Researcher: A histidine sits on a helix near the C-terminus of our target, a glutaredoxin domain-containing protein from Perkinsus, and a nanobody is modelled against it.

Target: MSLFPSDTDDEMKALKGASLDEVITARDCVIFSTPACGWCIKAKRFLTEDLMVRCNFYSLHDSPLLARDLINKTGMRTVPNIYIKGRHVGGYDELQKIYRKCRSGDPVDTDQPICDFMARGHDAVLKASE

Starting nanobody: DVQLVESGGGVVQPGGSLRLSCVASGYTSSINIMGWYRQAPGKEREKVAHINHLGWAKYADSAKGRFTISRDESKNTVYLQMNSLRPEDTAAYYCRAIDRRTRRSYWGQGTLVTVSS

Backbone model:
């Protein structure tokens, strides 16, 4: 399949007929992507490998109506288009900007749930290694 | 295996400062989280701070504003700068490193910090 297979890709496809809002809220991290998207690969590596969090990757190539609705909702025609904890992050650059603020200890209050999510993977490893 | 060696502990007066160092050696290529823990006599071991390989540091409430963790990736070394030390900071301080791939923890032997007048 796509460059971004995950153990939950089939679950997202099983949401056939779901509204955009249902897809966005089905998991804590949802990345809308297309095949062969270089920045999508970078976002995937950053979130799933570096931060060790789980994200669902949803290919817009497979769902043209959702792609249209996503553009209408966000004003973005580009991928990756990222939602975390139901909040619109934007693309890779916006993800990195929020991460840097989380890391420096100075996030905007509305980004705190995103910071908590991005810390989740390493927090779990620290707890499990006790 | 990974070995961790702490240094920098000692005796200091209240209000003083100490800098702890922890050098990791051995097979360190997948160590991605390093941190400091402490254990005072009669108390359970507690996290003081940790830092990941991307530079994100997190602190226990008791350490915020007084302690700074940093990491020198080129030397496999993590530091804990401890300022404004208080008698309740007296403890054995242990370095911890976590292997991302195996999820295994490695611990140092500890370095003693005593804060007393």
């Amino acid at each position: 399949m796509s460059l971004f297979p995950s153990d939950t890709d089939d679950e997202m496809k099983a949401l056939k007929g779901a509204s955009l809002d249902e897809v966005i809220t089905a998991r804590d991290c949802v990345i809308f992507s297309t095949p062969a998207c270089g920045w999508c690969i970078k976002a995937k590596r950053f979130l799933t490998e570096d931060l060790m969090v789980r994200c669902n990757f949803y290919s817009l190539h497979d769902s043209p109506l959702l792609a249209r609705d996503l553009i209408n909702k966000t004003g973005m025609r580009t991928v990756p288009n990222i939602y975390i904890k139901g909040r619109h992050v934007g693309g890779y650059d916006e993800l990195q900007k929020i991460y840097r603020k989380c890391r420096s200890g100075d996030p905007v209050d509305t980004d705190q749930p995103i910071c908590d999510f991005m810390a989740r993977g390493h927090d779990a490893v620290l707890k499990a290694s006790e | 295996d990974v070995q961790l060696v702490e240094s920098g502990g000692g005796v200091v007066q209240p209000g003083g400062s100490l800098r702890l160092s922890c050098v990791a050696s051995g097979y360190t290529s997948s160590i991605n989280i390093m941190g400091w823990y402490r254990q005072a006599p009669g108390k359970e071991r507690e996290k003081v701070a940790h830092i990941n390989h991307l530079g994100w540091a997190k602190y226990a409430d008791s350490a915020k504003g007084r302690f700074t963790i940093s990491r020198d990736e080129s030397k496999n070394t993590v530091y804990l700068q401890m300022n404004s030390l208080r008698p309740e900071d007296t403890a054995a301080y242990y370095c911890r490193a976590i292997d991302r791939r195996t999820r295994r923890s490695y611990w140092g032997q500890g370095t003693l910090v005593t804060v007393s007048s």

Modeller: Every structure and outcome here is computed, and nothing is measured. Numbering runs sequentially along each chain, not by an antibody scheme. Each trial makes a substitution in the best design so far, the incumbent.

Researcher: In the binder's CDR2, Trp56 lies against target Tyr99, Cys102, Arg103, Met118 and Ala119. Is binding impaired by W56F?

Modeller: Yes, it is predicted to be impaired, and no reliable pose emerges. Phenylalanine is still aromatic, but probably too small to span these two helices as the indole does.

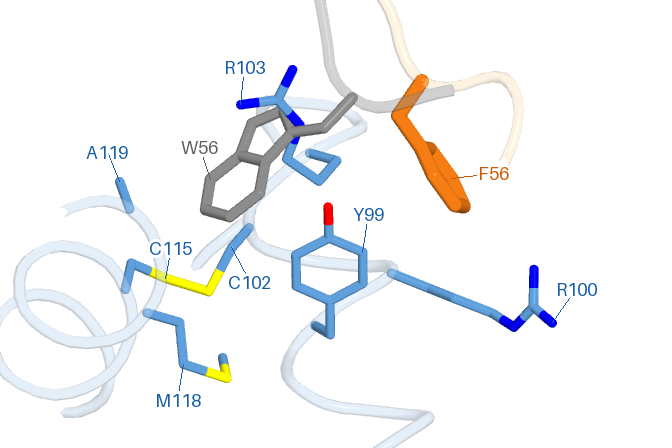
W56F near target Tyr99, Arg103 and Met118, with the old side chain gray, the new one orange and target residues blue. In every panel, a dashed line is a polar contact in that particular model; some don't hold up in repeat predictions, and the text doesn't count them.

Researcher: Binder His50, also in CDR2, touches target Leu126. Would H50V bind better or worse than the incumbent?

Modeller: Worse, by prediction, with the binder's placement uncertain. Valine suits a leucine chemically, but may lack the reach of the histidine ring.

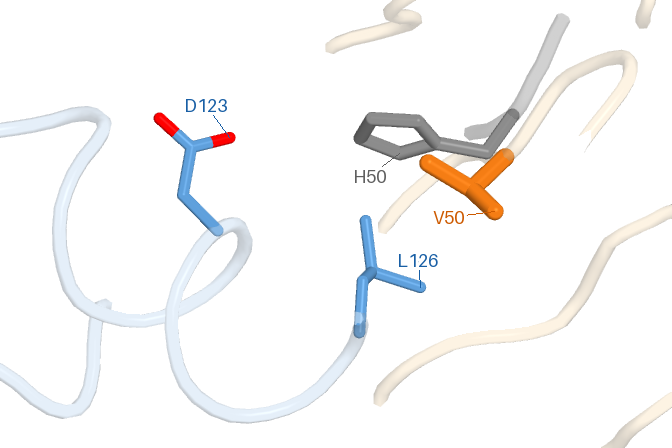
H50V beside target Asp123 and Leu126.

Researcher: In CDR3, Arg96 hydrogen-bonds to the backbone of target Leu126 and Ser129 and rests against that serine. Is R96E a gain or a loss?

Modeller: A predicted loss, without a dependable pose. Glutamate cannot donate hydrogen bonds to backbone carbonyls, which may be the reason.

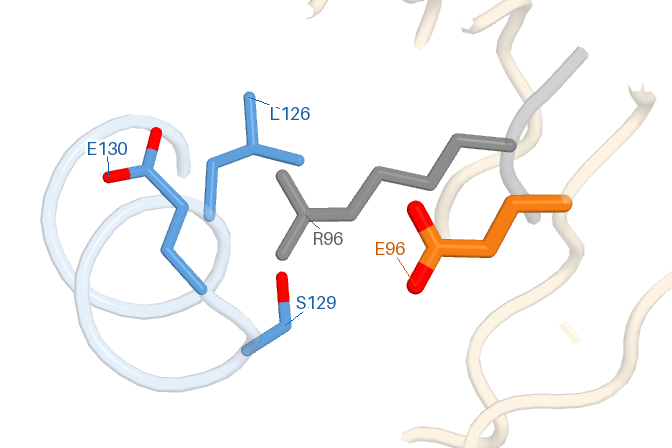
R96E with target Leu126, Ser129 and Glu130.

Researcher: Back at binder Trp56, between target Tyr99 and Met118, is W56E worth synthesizing for tighter binding?

Modeller: No, it is expected to bind worse, and the complex is poorly defined. A charged carboxylate is probably a poor replacement for a broad ring on this largely nonpolar patch.

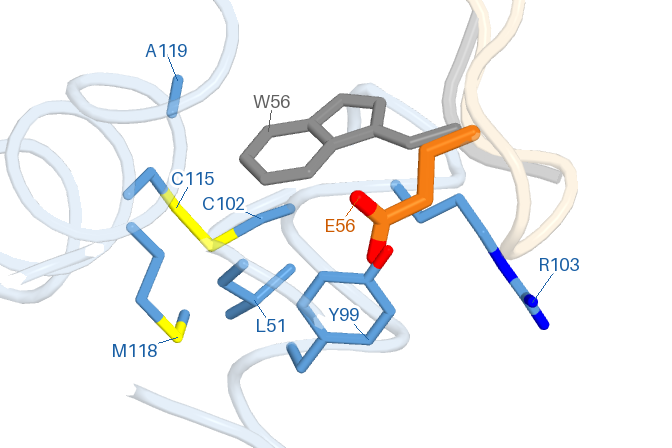
W56E laid onto the earlier design's pose, among target Tyr99, Cys102, Arg103 and Met118.

Researcher: Ile33 in CDR1 contacts target His122 and Leu126. Does I33T impair binding?

Modeller: It does in the prediction, which settles on no clear pose. The smaller, more polar threonine likely gives up hydrophobic contact.

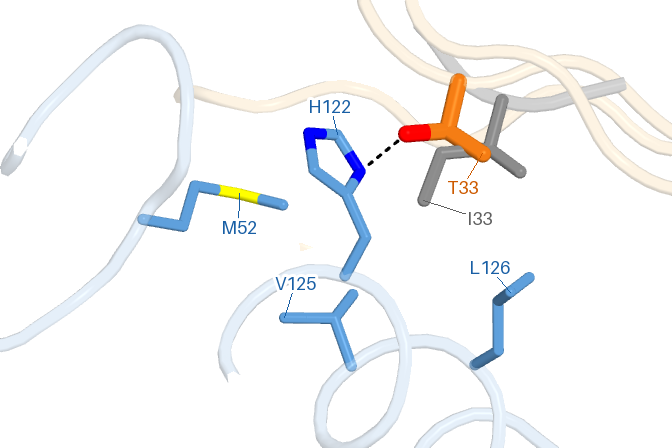
I33T near target His122, Val125 and Leu126.

Researcher: Lys58 in CDR2 forms a salt bridge with target Asp123. Would K58V bind better or worse than the starting design?

Modeller: Better, as modelled, so it becomes the incumbent. Val58 sits against target Ala119 and the pose shifts. Binder Asn32 now hydrogen-bonds to the backbone of target Glu49 and Asp50 and touches Met52. Binder Ile33 and His50 leave target Leu126, and binder Asn52 leaves target His122. The compact valine may allow a seating worth more than the salt bridge.

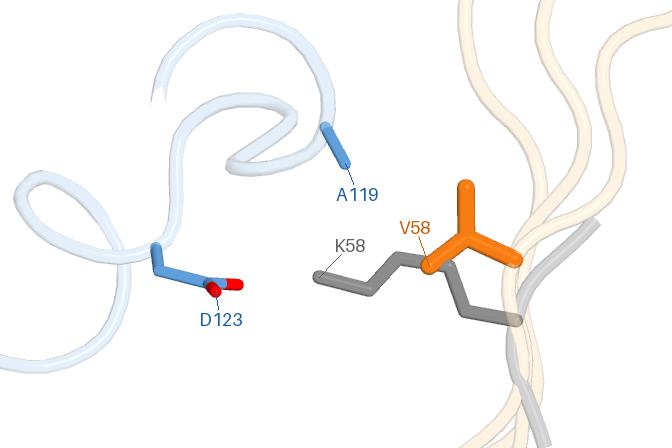
K58V beside target Ala119 and Asp123.

Researcher: Binder Arg100, in CDR3, leans on target Glu49. Do you read R100L as a gain or a loss?

Modeller: A large predicted loss, leaving no trustworthy pose. The arginine's positive charge probably complements this acidic edge, which leucine cannot do.

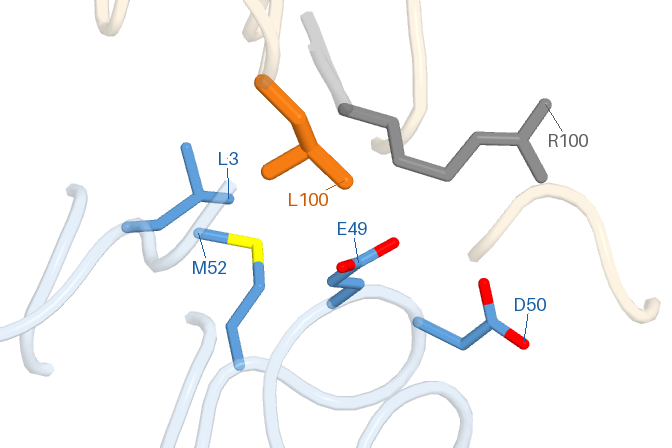
R100L with target Glu49, Asp50 and Met52.

Researcher: Asn52 in CDR2 only grazes target Asp50 and Leu51. Is N52D worth making?

Modeller: Probably not; predicted binding looks unchanged, and the incumbent stays. The pose shifts so that Asp52 meets target His122, and binder Ile33, His50 and Arg96 regain contacts with target Leu126. Binder Asn32 loses its new contacts, so the changes may cancel.

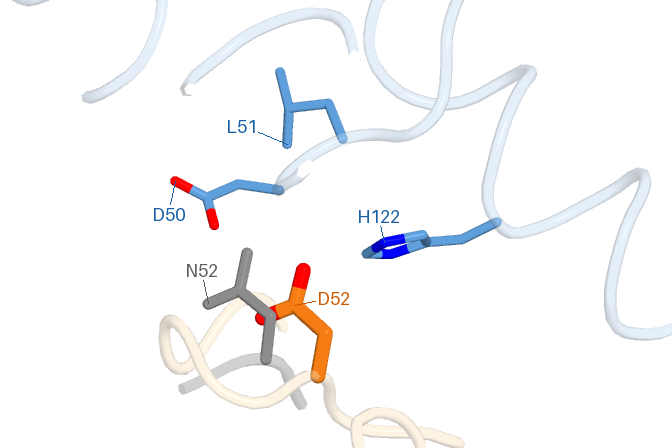
N52D near target Asp50, Leu51 and His122.

Researcher: Leu54 in CDR2 lies against target Asp50, and its backbone hydrogen-bonds to target Arg103. Is binding impaired by L54Y?

Modeller: Yes, severely in the prediction, with no convincing pose. The longer, rigid tyrosine may not fit between those target helices.

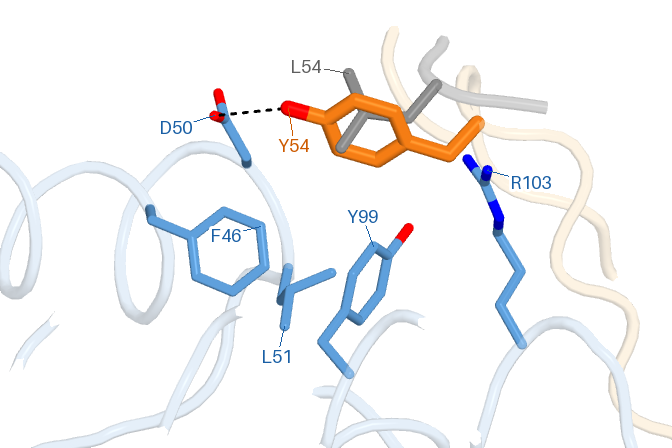
L54Y among target Phe46, Asp50, Tyr99 and Arg103.

Researcher: Binder Val58 touches target Ala119. Would V58I bind better or worse?

Modeller: Worse than the incumbent, as computed. Isoleucine touches the same alanine, so the contacts don't explain the drop.

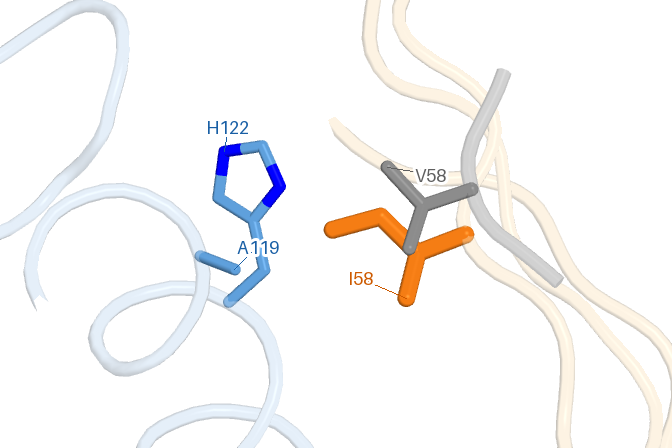
V58I beside target Ala119 and His122.

Researcher: Binder Trp56 now reaches target Leu51 as well as its original partners. Is W56V a gain or a loss?

Modeller: A large loss in predicted binding, and the pose is unresolved. Together with phenylalanine and glutamate, this suggests that the patch needs the indole's full size, beyond simple hydrophobicity.

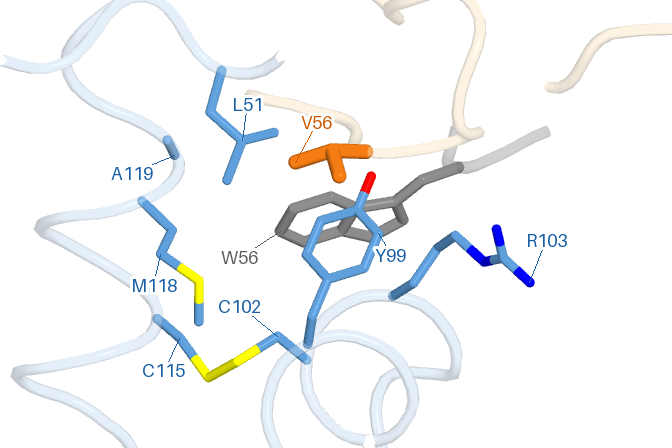
W56V among target Leu51, Tyr99, Cys102 and Met118.

Researcher: Gly55 in CDR2 just brushes target Arg103. Does G55E merit synthesis if I want tighter binding?

Modeller: No, it is predicted to bind worse. Glutamate also only brushes the arginine, forming no salt bridge despite the opposite charge. The contacts leave the loss unexplained.

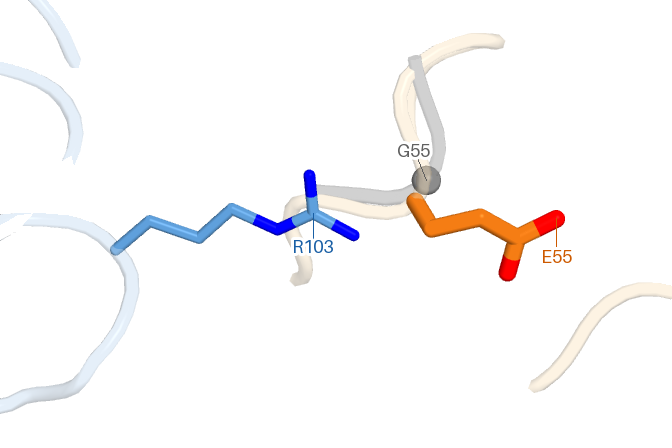
G55E next to target Arg103.

Researcher: At that same glycine by target Arg103, does G55P impair binding?

Modeller: No, predicted binding is preserved, though the incumbent keeps glycine. Proline lightly touches target Tyr99 and Arg103. Binder Leu54 gains contact with that tyrosine but loses its backbone hydrogen bond to the arginine, perhaps an even trade.

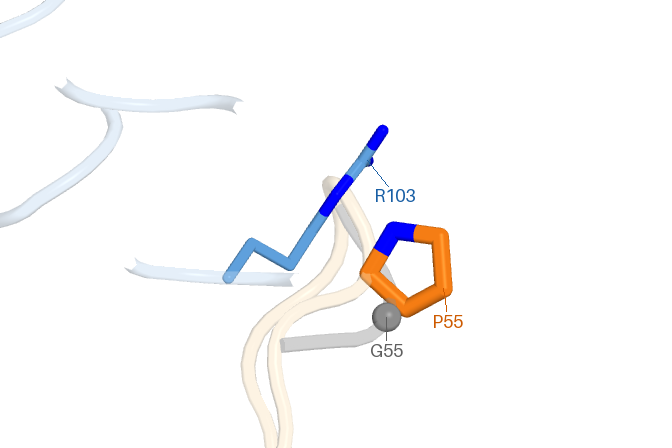
G55P next to target Arg103.

Researcher: In the incumbent, binder Arg96 hardly reaches target His122 and Leu126. Would R96Y bind better or worse?

Modeller: Better, by prediction, and it is carried forward with K58V. Tyr96 hydrogen-bonds to His122 and rests on Leu126. Unlike glutamate, it offers both a hydroxyl and a ring, which probably suits this mixed surface. Elsewhere, binder Arg45 gains a salt bridge with target Glu130, and binder His50 a hydrogen bond to the backbone of target Ala119, although binder Lys47 nears the like-charged target Arg120.

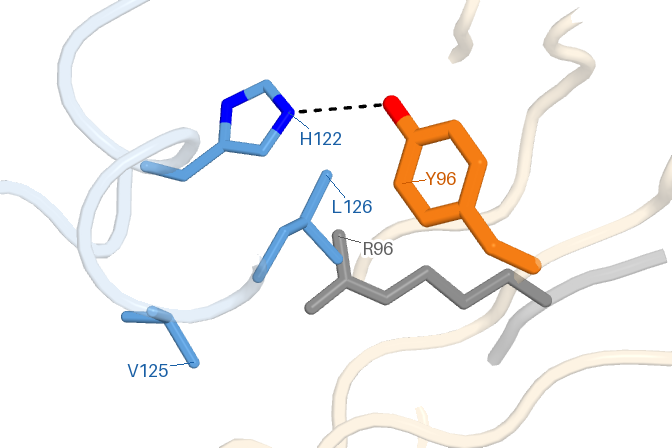
R96Y with target His122, Val125 and Leu126.

Researcher: Ser105 in CDR3 touches target Leu126 and hydrogen-bonds to Ser129. Is S105Y a gain or a loss?

Modeller: A predicted gain, and it joins the incumbent. Tyr105 keeps the leucine contact and hydrogen-bonds to target Asp123, so its longer reach may be what helps. The backbone of binder Tyr59 now bonds to target Arg120, and binder Lys47 no longer crowds that charge. Binder Tyr37 loses target Leu126, and the salt bridge from binder Arg45 goes.

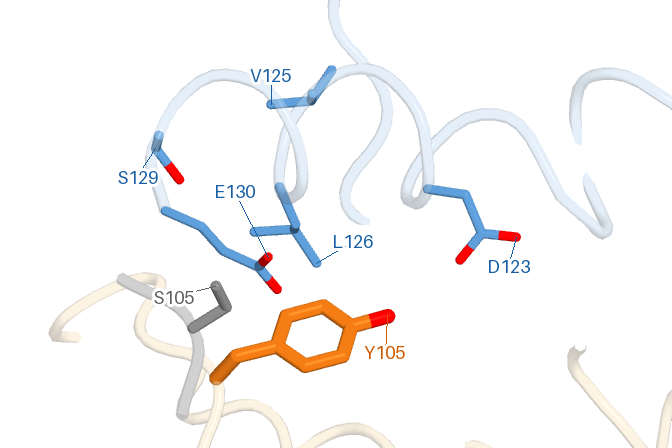
S105Y near target Asp123, Leu126 and Ser129.

Researcher: Asn32 in CDR1 bonds to the backbone of target Glu49 and Asp50 and touches Met52. Is N32Y worth synthesizing?

Modeller: No, it is expected to bind far worse, and no credible pose appears. Tyrosine is likely too bulky to reproduce the small amide's close hydrogen bonds.

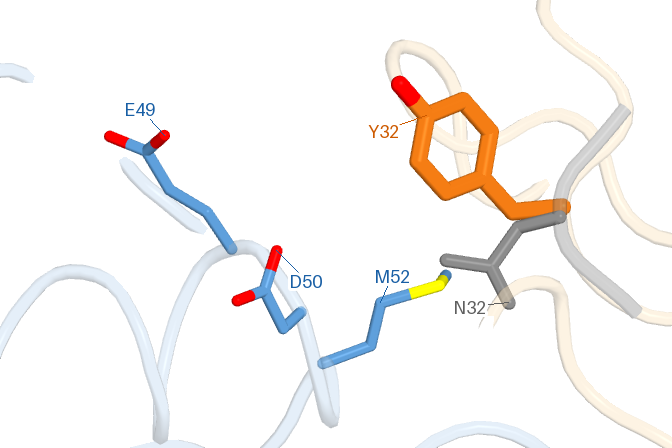
N32Y beside target Glu49, Asp50 and Met52.

Researcher: Binder Val58 still rests on target Ala119. With both new tyrosines present, is binding impaired by V58I?

Modeller: Yes, and here the predicted loss is large. Isoleucine keeps the alanine contact, but the pose shifts. Binder Ile33 moves from target His122 to Gly121, binder Tyr105 engages His122, and binder His50 loses both that histidine and its bond to target Ala119. Since isoleucine loses in both backgrounds, the spacing may favor nothing longer than valine.

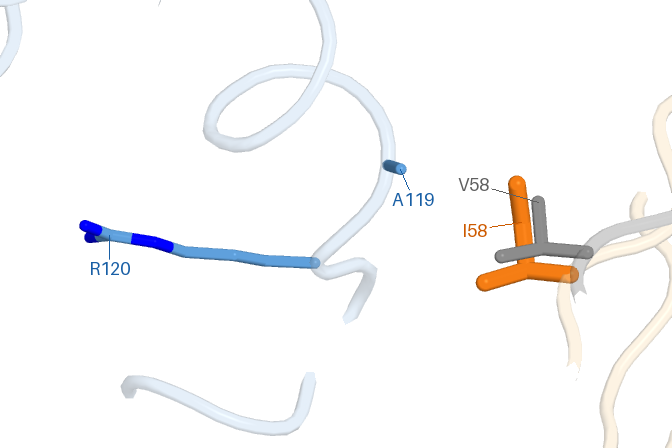
V58I beside target Ala119 and Arg120.

Researcher: Given binder Asn32's hold on the target backbone and Met52, would N32L bind better or worse?

Modeller: Worse, as modelled. Leucine keeps the methionine contact, but its side chain cannot hydrogen-bond. Binder Gly55 also loses a backbone bond to target Arg103, and binder Arg100 leaves target Glu49. Similar size seems insufficient without the amide.

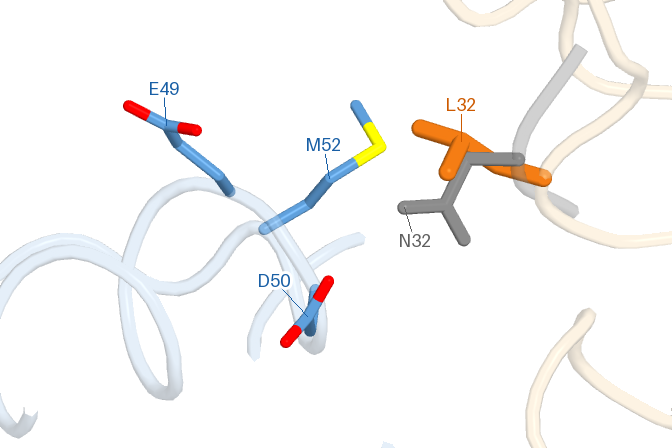
N32L with target Glu49, Asp50 and Met52.

Researcher: Which design comes out best overall?

Modeller: K58V/R96Y/S105Y, which is predicted to bind far better than the start, with moderate confidence in its interface.

Its sequence: DVQLVESGGGVVQPGGSLRLSCVASGYTSSINIMGWYRQAPGKEREKVAHINHLGWAVYADSAKGRFTISRDESKNTVYLQMNSLRPEDTAAYYCYAIDRRTRRYYWGQGTLVTVSS

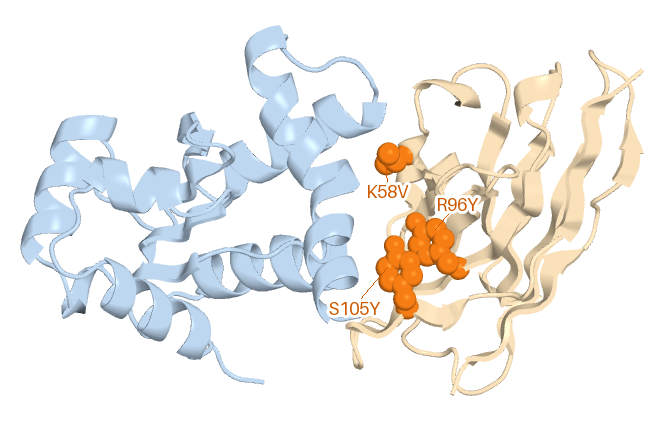
The whole final complex, with the target pale blue, the binder pale orange and the K58V/R96Y/S105Y side chains as orange spheres.

Researcher: What does this target want from a binder?

Modeller: The predictions favor a tryptophan at binder position 56, spread across target Leu51, Tyr99, Cys102, Arg103, Met118 and Ala119. Beside it, they favor leucine at 54 and a compact valine at 58. Along target His122, Asp123 and Leu126, they favor binder tyrosines at 96 and 105, each combining nonpolar contact with a hydrogen bond, with binder Ile33 and His50 retained. At the acidic edge around target Glu49 and Asp50, they prefer a small amide at binder position 32 and arginine at 100.

On the binder, they argue against shrinking 33, 50 or 56, enlarging 54 or going beyond valine at 58, replacing the polar groups at 32 or 100, and placing glutamate at 55, 56 or 96.